The target is SH3 domain-binding glutamic acid-rich-like protein 3, from teleost fish.

Target sequence: MAILRHFPLKQQQSQIFSFLDSKKIKYQAVDITQGPSGKEEMRKKAGNPTALPPQIFNGDKYCGDFSAFYEAVEAGKGEAFFKL

Starting minibinder: SNLAEALKKNNGKGMYIAWEPDPLAGMDPELYDRLVADQMAIIRAVMRYGLSKEETLKKLKKVYEKYMKEASKEDAEKLEKYYKEMVKDIENDQ

Modelled complex:
């Protein structure tokens, strides 16, 4: 659903970070607006030329976007979403 | 890029979240929080009750017109730009 992509970006990112913190999973948040090509690289690694942040990766494995994260947590599969 | 550099520093391992600052985060924080609350209520209604595209756009229009009236000139311009892009994305979806 398109409107879920417009869930306020601050809230999307905060929910992902809070989940990782609660499970004591280490992560690195990479601001893609610092330096050139950040958004393009994110889209390439996600395999989606129109992808919007936030995008979640475990090494070279693509985990998904906020919508996929939200649905996984709702299904009780939040930890599995991160491909640990 | 920063993402590529982060992966190199950690030998291609680790959890990475590609993120960016919210484009509306620089506006009046009280106004932003109220807008967020109203927009989240619409999103929940869409998810819970399956609002049509037309109903969703009508609700979003009311919310954004309200906050554009309350906002400073600068913040209203940010709201209008964001609103127009959001409507375009919704109209082009499914």
């Amino acid at each position: 659903m398109a409107i879920l992509r417009h869930f306020p970006l601050k809230q999307q990112q905060s929910q992902i970070f809070s989940f990782l913190d609660s499970k004591k999973i280490k992560y690195q948040a990479v601001d893609i607006t610092q330096g050139p090509s950040g958004k393009e690289e994110m889209r390439k690694k996600a395999g989606n030329p129109t992808a919007l942040p936030p995008q979640i990766f475990n090494g070279d494995k693509y985990c998904g976007d906020f919508s996929a994260f939200y649905e996984a947590v709702e299904a009780g599969k939040g930890e599995a979403f991160f491909k640990l | 890029s920063n993402l590529a550099e982060a992966l190199k520093k950690n030998n291609g391992k680790g959890m990475y979240i590609a993120w960016e600052p919210d484009p509306l985060a620089g506006m009046d924080p009280e106004l932003y929080d109220r807008l967020v609350a109203d927009q989240m209520a619409i999103i929940r209604a869409v998810m819970r009750y399956g609002l049509s595209k037309e109903e969703t756009l009508k609700k979003l229009k009311k919310v954004y017109e309200k906050y554009m009236k309350e906002a400073s000139k600068e913040d209203a311009e940010k709201l209008e730009k964001y609103y127009k892009e959001m409507v375009k994305d919704i109209e082009n979806d499914q």

All structures and binding outcomes here are computed, and only experiments could confirm them.

## Variant 1: Y16→F + M40→F

In the starting binder, our first parent, strand residue Y16 lies against target Q28, and M40 in helix 2 touches target F7 and Q11. Relative to the parent, Y16→F + M40→F is predicted to make an equivalent binder, and neither swap is kept. F16 preserves the tyrosine's contacts, suggesting that the hydroxyl adds little, while F40 trades target Q11 for Y70.

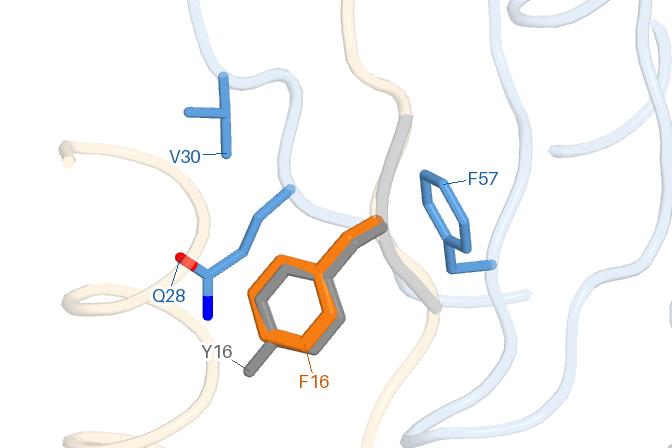
Y16→F beside target Q28, V30 and F57, with the old side chain gray, the new one orange and target residues blue. In every panel, a dashed line is a polar contact in that particular model; some don't hold up in repeat predictions, and the text doesn't count them.

## Variant 2: W19→I

Binder W19, on the same strand, contacts target Q13, A29, V30 and D31. There is reason to expect that W19→I strengthens binding, so this becomes the parent. I19 keeps the backbone hydrogen bonds to target V30 and I32, and its side chain exchanges V30 for F17. A compact, β-branched residue probably suits both the strand and the available space.

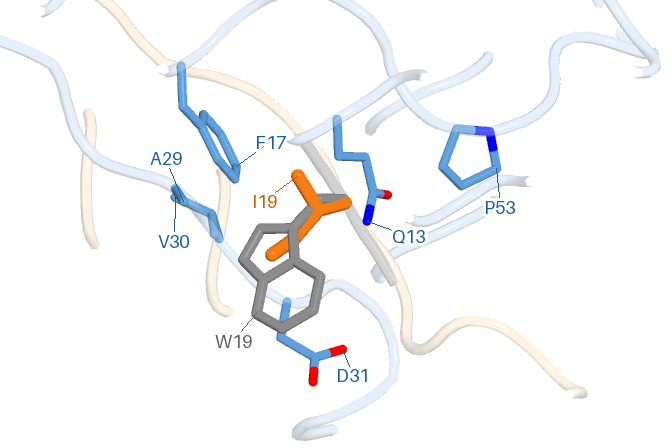
W19→I among target Q13, F17, A29 and D31.

## Variant 3: V46→Y

V46 in binder helix 2 rests on target I3. V46→Y yields a binder predicted to grip less firmly, and the parent stays. Tyrosine touches the same residue, so the contacts do not explain the loss.

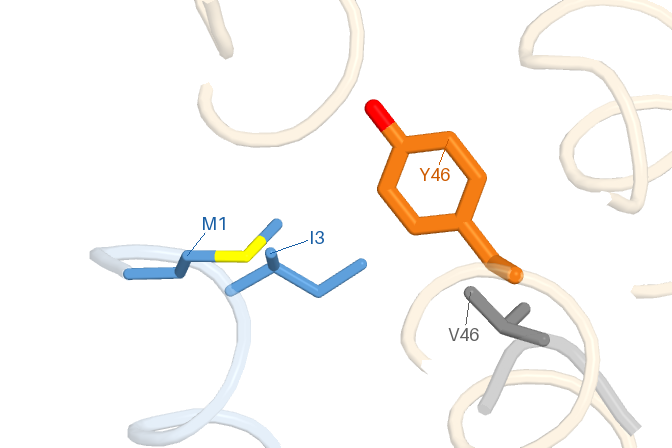
V46→Y near target M1 and I3.

## Variant 4: I17→W + A18→Y + I19→H

Along the binder strand, I17 touches target I16, F17, Y27 and I56, A18 meets target M42, and I19 meets target Q13, F17, A29 and D31. Set against the parent, this variant has far inferior predicted binding and is dropped. No reliable bound arrangement emerges. Three rings may overcrowd the strand, though no single swap can be blamed.

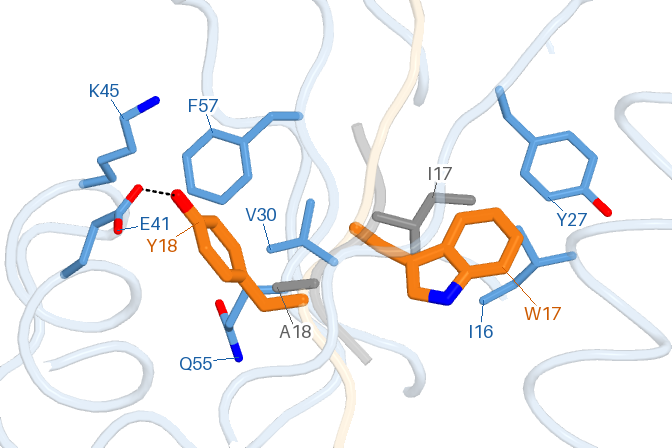
I17→W + A18→Y with target I16, Y27, V30, E41 and F57.

## Variant 5: Y16→Q

Binder Y16 leans on target Q28 while its backbone pairs with target F57. Modelled engagement intensifies with Y16→Q, giving a new parent. Q16 retains the backbone bond but gives up the packing against Q28. The ring seems dispensable, although the local contacts offer no clear reason for the gain.

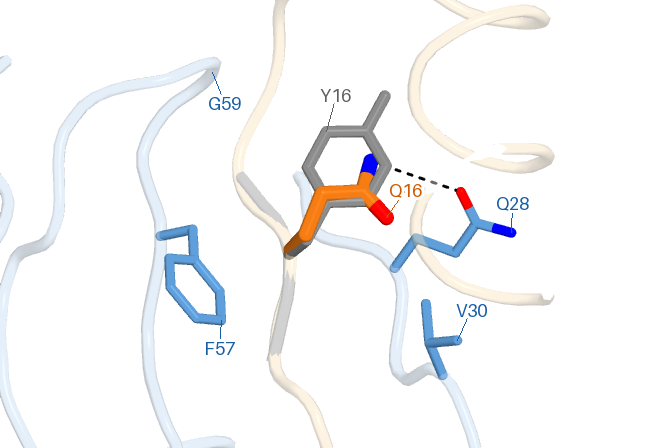
Y16→Q beside target Q28, V30, F57 and G59.

## Variant 6: S1→Y

The binder's first residue, S1, hydrogen-bonds through its backbone to target E41. For S1→Y, binding is expected to fall, so serine stays. Y1 finds no lasting partner on the target, perhaps because its bulk shifts the chain end away from E41.

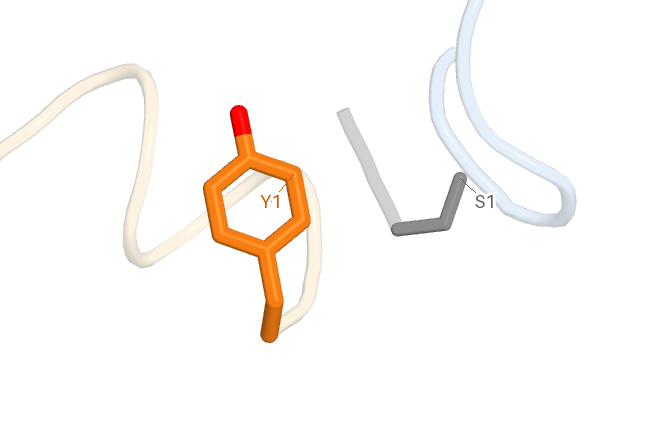
S1→Y, with the old binder superimposed on the new pose.

## Variant 7: Q39→R

Q39 in binder helix 2 hydrogen-bonds to the backbone of target H6 and lies against F7. Q39→R is predicted to make a much poorer binder than the parent and is discarded. Arginine keeps the hydrogen bond but loses F7, and binder Y32 and V36 lose target P8 and F7 respectively. The longer, charged side chain may unseat the helix from this target loop.

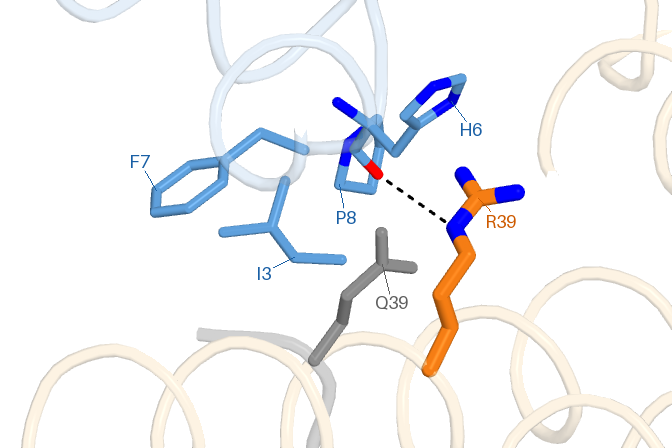
Q39→R with target I3, H6, F7 and P8.

## Variant 8: E20→G

Just past the strand, binder E20 touches target T33 and P53, and its backbone bonds to target Q13. We can expect stronger binding from E20→G, which is carried forward. The backbone bond survives, and binder P21 takes over the T33 contact. Glycine's flexibility may let the loop turn with less strain.

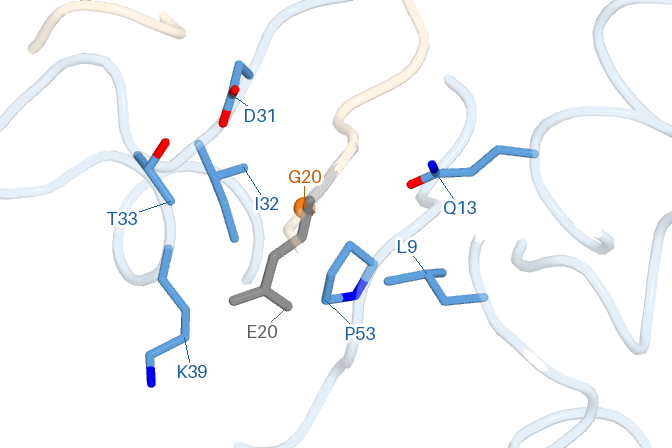
E20→G near target Q13, T33 and P53.

## Variant 9: M15→P

M15 begins the binder strand, touching target Y27, N58 and F82. M15→P yields a binder computed to grip about as firmly as the parent, which is retained. Proline trades N58 for target L20 and I25, while binder G14 loses its backbone bond to target G59. Added hydrophobic contact may offset the shortened pairing.

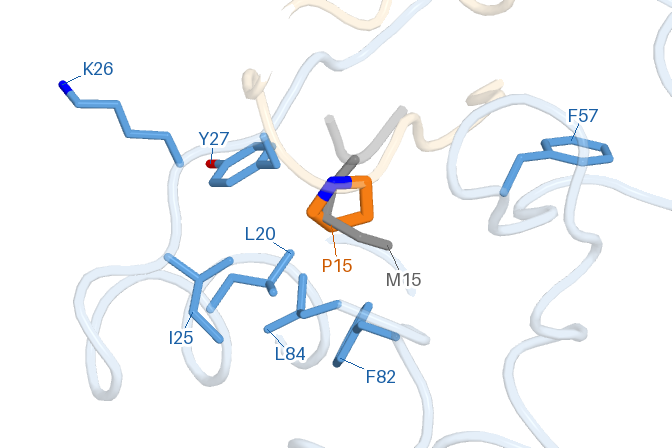
M15→P among target L20, I25, Y27 and F82.

## Variant 10: Q16→V

In the current parent, binder Q16 hydrogen-bonds to target Q28 and touches V30. When Q16→V is compared with that parent, its predicted binding is far inferior, and glutamine stays. Valine keeps V30 but cannot form the side-chain hydrogen bond. That loss may contribute, though contacts also lapse farther away, including binder D22's bond to target L9.

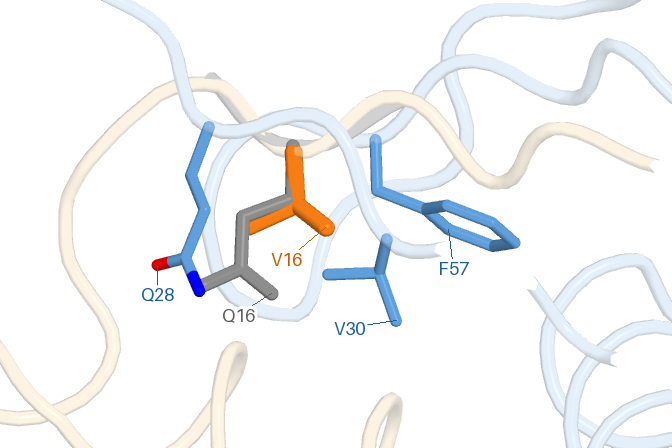
Q16→V beside target Q28, V30 and F57.

## Variant 11: L24→Y

Binder loop residue L24 only grazes target P8. Predicted engagement wanes sharply with L24→Y, so the parent stands. Y24 makes no stable contact, and nearby binder D22 loses its hydrogen bonds to the backbone of target L9 and K10. The damage is probably indirect, through a reshaped loop.

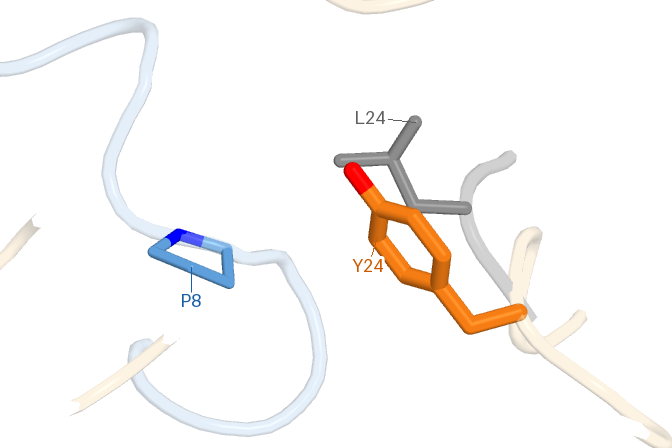
L24→Y near target P8.

## Variant 12: I19→M

Binder I19 sits against target Q13, F17, A29 and D31. Binding is expected to fall with I19→M, and isoleucine is kept. Methionine loses D31, and neighbouring binder G20 loses its bond to target Q13. A flexible, unbranched side chain may brace the strand's end less well.

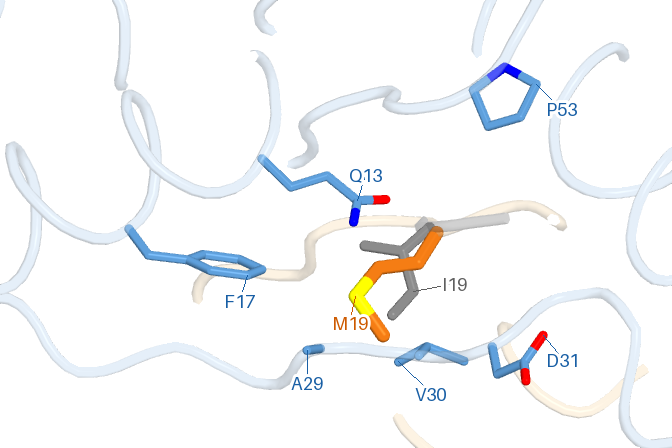
I19→M among target Q13, F17, A29 and D31.

## Variant 13: I43→Y

I43 in binder helix 2 nestles among target I3, L4 and F7. Relative to the parent, I43→Y makes a far poorer binder in the prediction and is set aside. Tyrosine reaches target M1 and Y70 but leaves I3, while binder M47 loses Y70. The ring is probably too large for this hydrophobic patch, despite its new contacts.

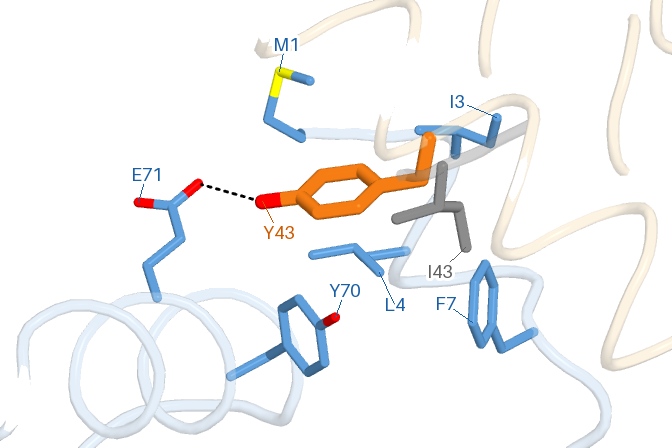
I43→Y with target M1, I3, L4, F7 and Y70.

## Variant 14: I17→W

Mid-strand, binder I17 touches target F17, Y27 and I56. There is reason to expect much weaker binding with I17→W, so it is not adopted. Tryptophan leaves Y27 and spreads to target Q13, I16, A29 and P54, while binder I19 loses target F17 and binder G20 its bond to Q13. The ring appears to make room at its neighbours' expense.

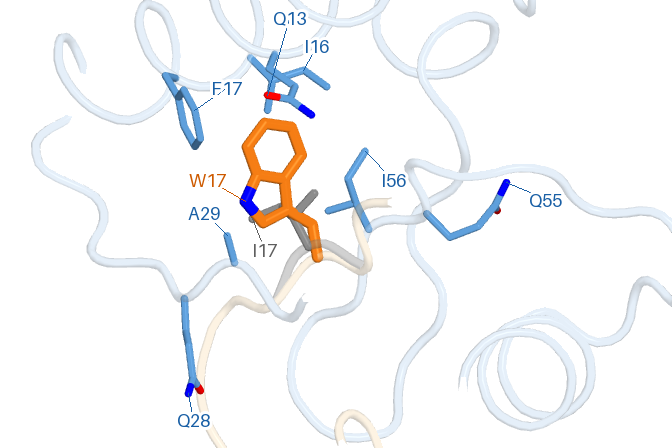
I17→W among target Q13, I16, F17, A29 and I56.

## Variant 15: N2→M + D22→Y

N2 in binder helix 1 has no lasting target contact, whereas loop residue D22 bonds to the backbone of target L9 and K10. N2→M + D22→Y yields a binder predicted to grip far less firmly, and the parent remains. The complex cannot be modelled with confidence. Losing aspartate's hydrogen bonds is the likelier cause, but neither swap is tested alone.

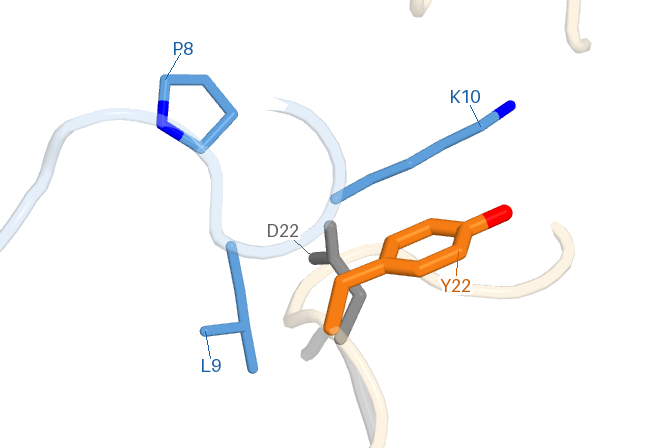
D22→Y beside target P8, L9 and K10.

## Variant 16: A6→M

A6 in binder helix 1 just brushes target Q28 and V30. Set against the parent, A6→M is essentially indistinguishable in computed binding and is not kept. Methionine settles onto both residues, but the cost of ordering its flexible chain may cancel the benefit.

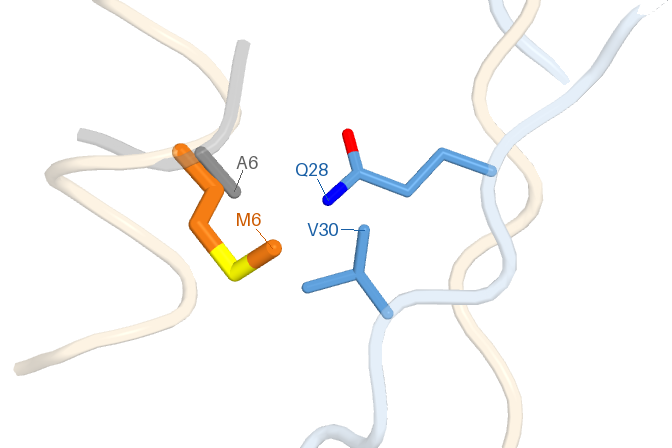
A6→M near target Q28 and V30.

## Variant 17: Q16→V + D93→E

Binder Q16 bonds to target Q28 and touches V30, while D93, near the binder's C-terminus, contacts target A2 and bonds to its backbone. Modelled engagement intensifies with Q16→V + D93→E, and both swaps enter the parent. V16 keeps only the backbone pairing with target F57, while E93 holds A2 and adds target M1.

Q16→V alone fares much worse on the same parent, so D93→E makes the difference, perhaps through its longer reach. Whether it would help without valine is untested, and the contacts hardly explain so large a reversal.

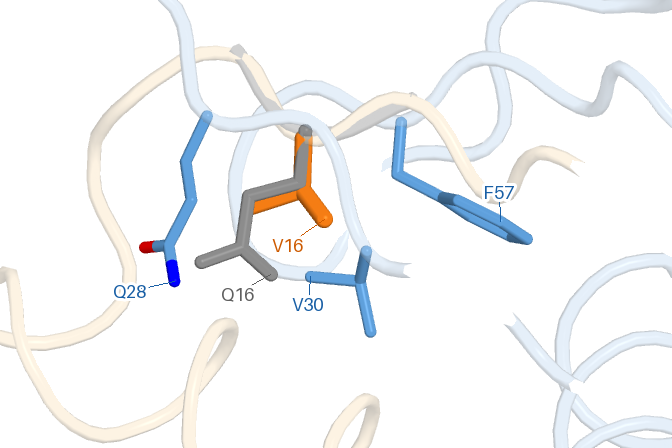
Q16→V with target Q28, V30 and F57.

## Variant 18: M15→P

In the updated parent, binder M15 still touches target Y27, N58 and F82. For M15→P, binding is expected to hold, leaving the parent unchanged. Proline exchanges N58 for target I25 and L84, and binder G14 again loses its bond to target G59, suggesting the same trade-off as before.

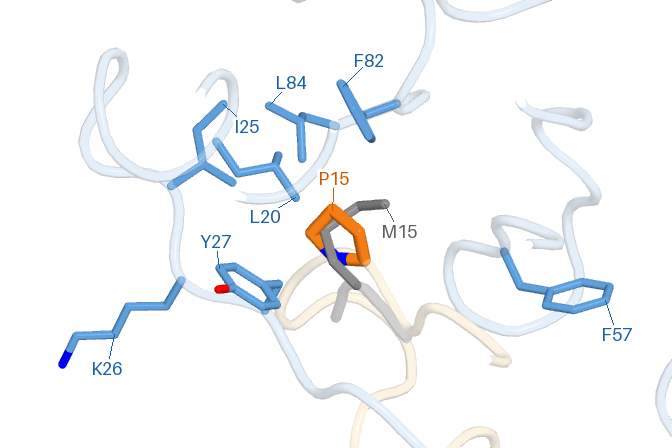
M15→P among target I25, Y27, F82 and L84.

## Variant 19: M15→L + V36→A + K58→R

Binder M15 contacts target Y27, N58 and F82. V36 in binder helix 2 touches target F7, P8 and Q11, and K58 in helix 3 has no stable target partner. Together, the swaps are predicted to make a better binder than the parent, and all are kept.

L15 adds target L20 and L84, A36 keeps valine's partners, and R58 remains unengaged. Binder Y32 and D33 gain hydrogen bonds to target L9 and Q11 respectively, while binder G20 and D22 lose theirs to target Q13 and K10. Fuller packing by leucine or a reseated helix could explain the gain, but no swap is isolated.

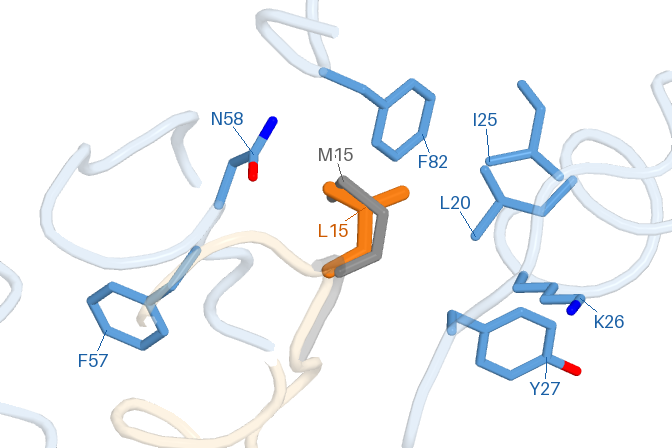
M15→L among target L20, Y27, N58 and F82.

## What this target wants

Variant 19 is the best design overall, with far stronger predicted binding than the start and a confidently modelled interface. It carries M15→L + Y16→V + W19→I + E20→G + V36→A + K58→R + D93→E.

Final sequence: SNLAEALKKNNGKGLVIAIGPDPLAGMDPELYDRLAADQMAIIRAVMRYGLSKEETLRKLKKVYEKYMKEASKEDAEKLEKYYKEMVKDIENEQ

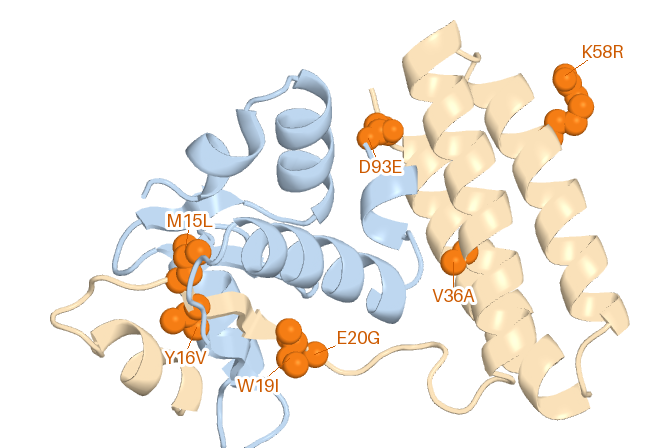
The final complex, with the target pale blue, the binder pale orange and side chains that differ from the start as orange spheres.

The predictions favor a binder strand, positions 15 to 19, that pairs with target Q28, V30 and I32 on one edge and Q55 and F57 on the other. Modest aliphatic side chains suit it: isoleucine at 17 and 19, with leucine at 15 and alanine at 18 in the best design, followed by glycine at 20. Position 16 depends on context, with glutamine preferred to tyrosine, and valine succeeding only alongside binder E93.

They also favor a close fit around the target's N-terminal segment. Binder I43 and V46 supply compact hydrophobic surfaces, while Q39 and E93 offer polar groups to the target backbone. The loop carrying binder D22 and L24 seems best preserved, although D22's hydrogen bonds are absent from the final model.

The main thing to avoid, by these predictions, is added bulk: tryptophan at binder position 17, tyrosine at 1, 24, 43 or 46, and arginine at 39. A larger side chain can touch more of the target and still lower expected binding, probably because it displaces contacts its neighbours already make.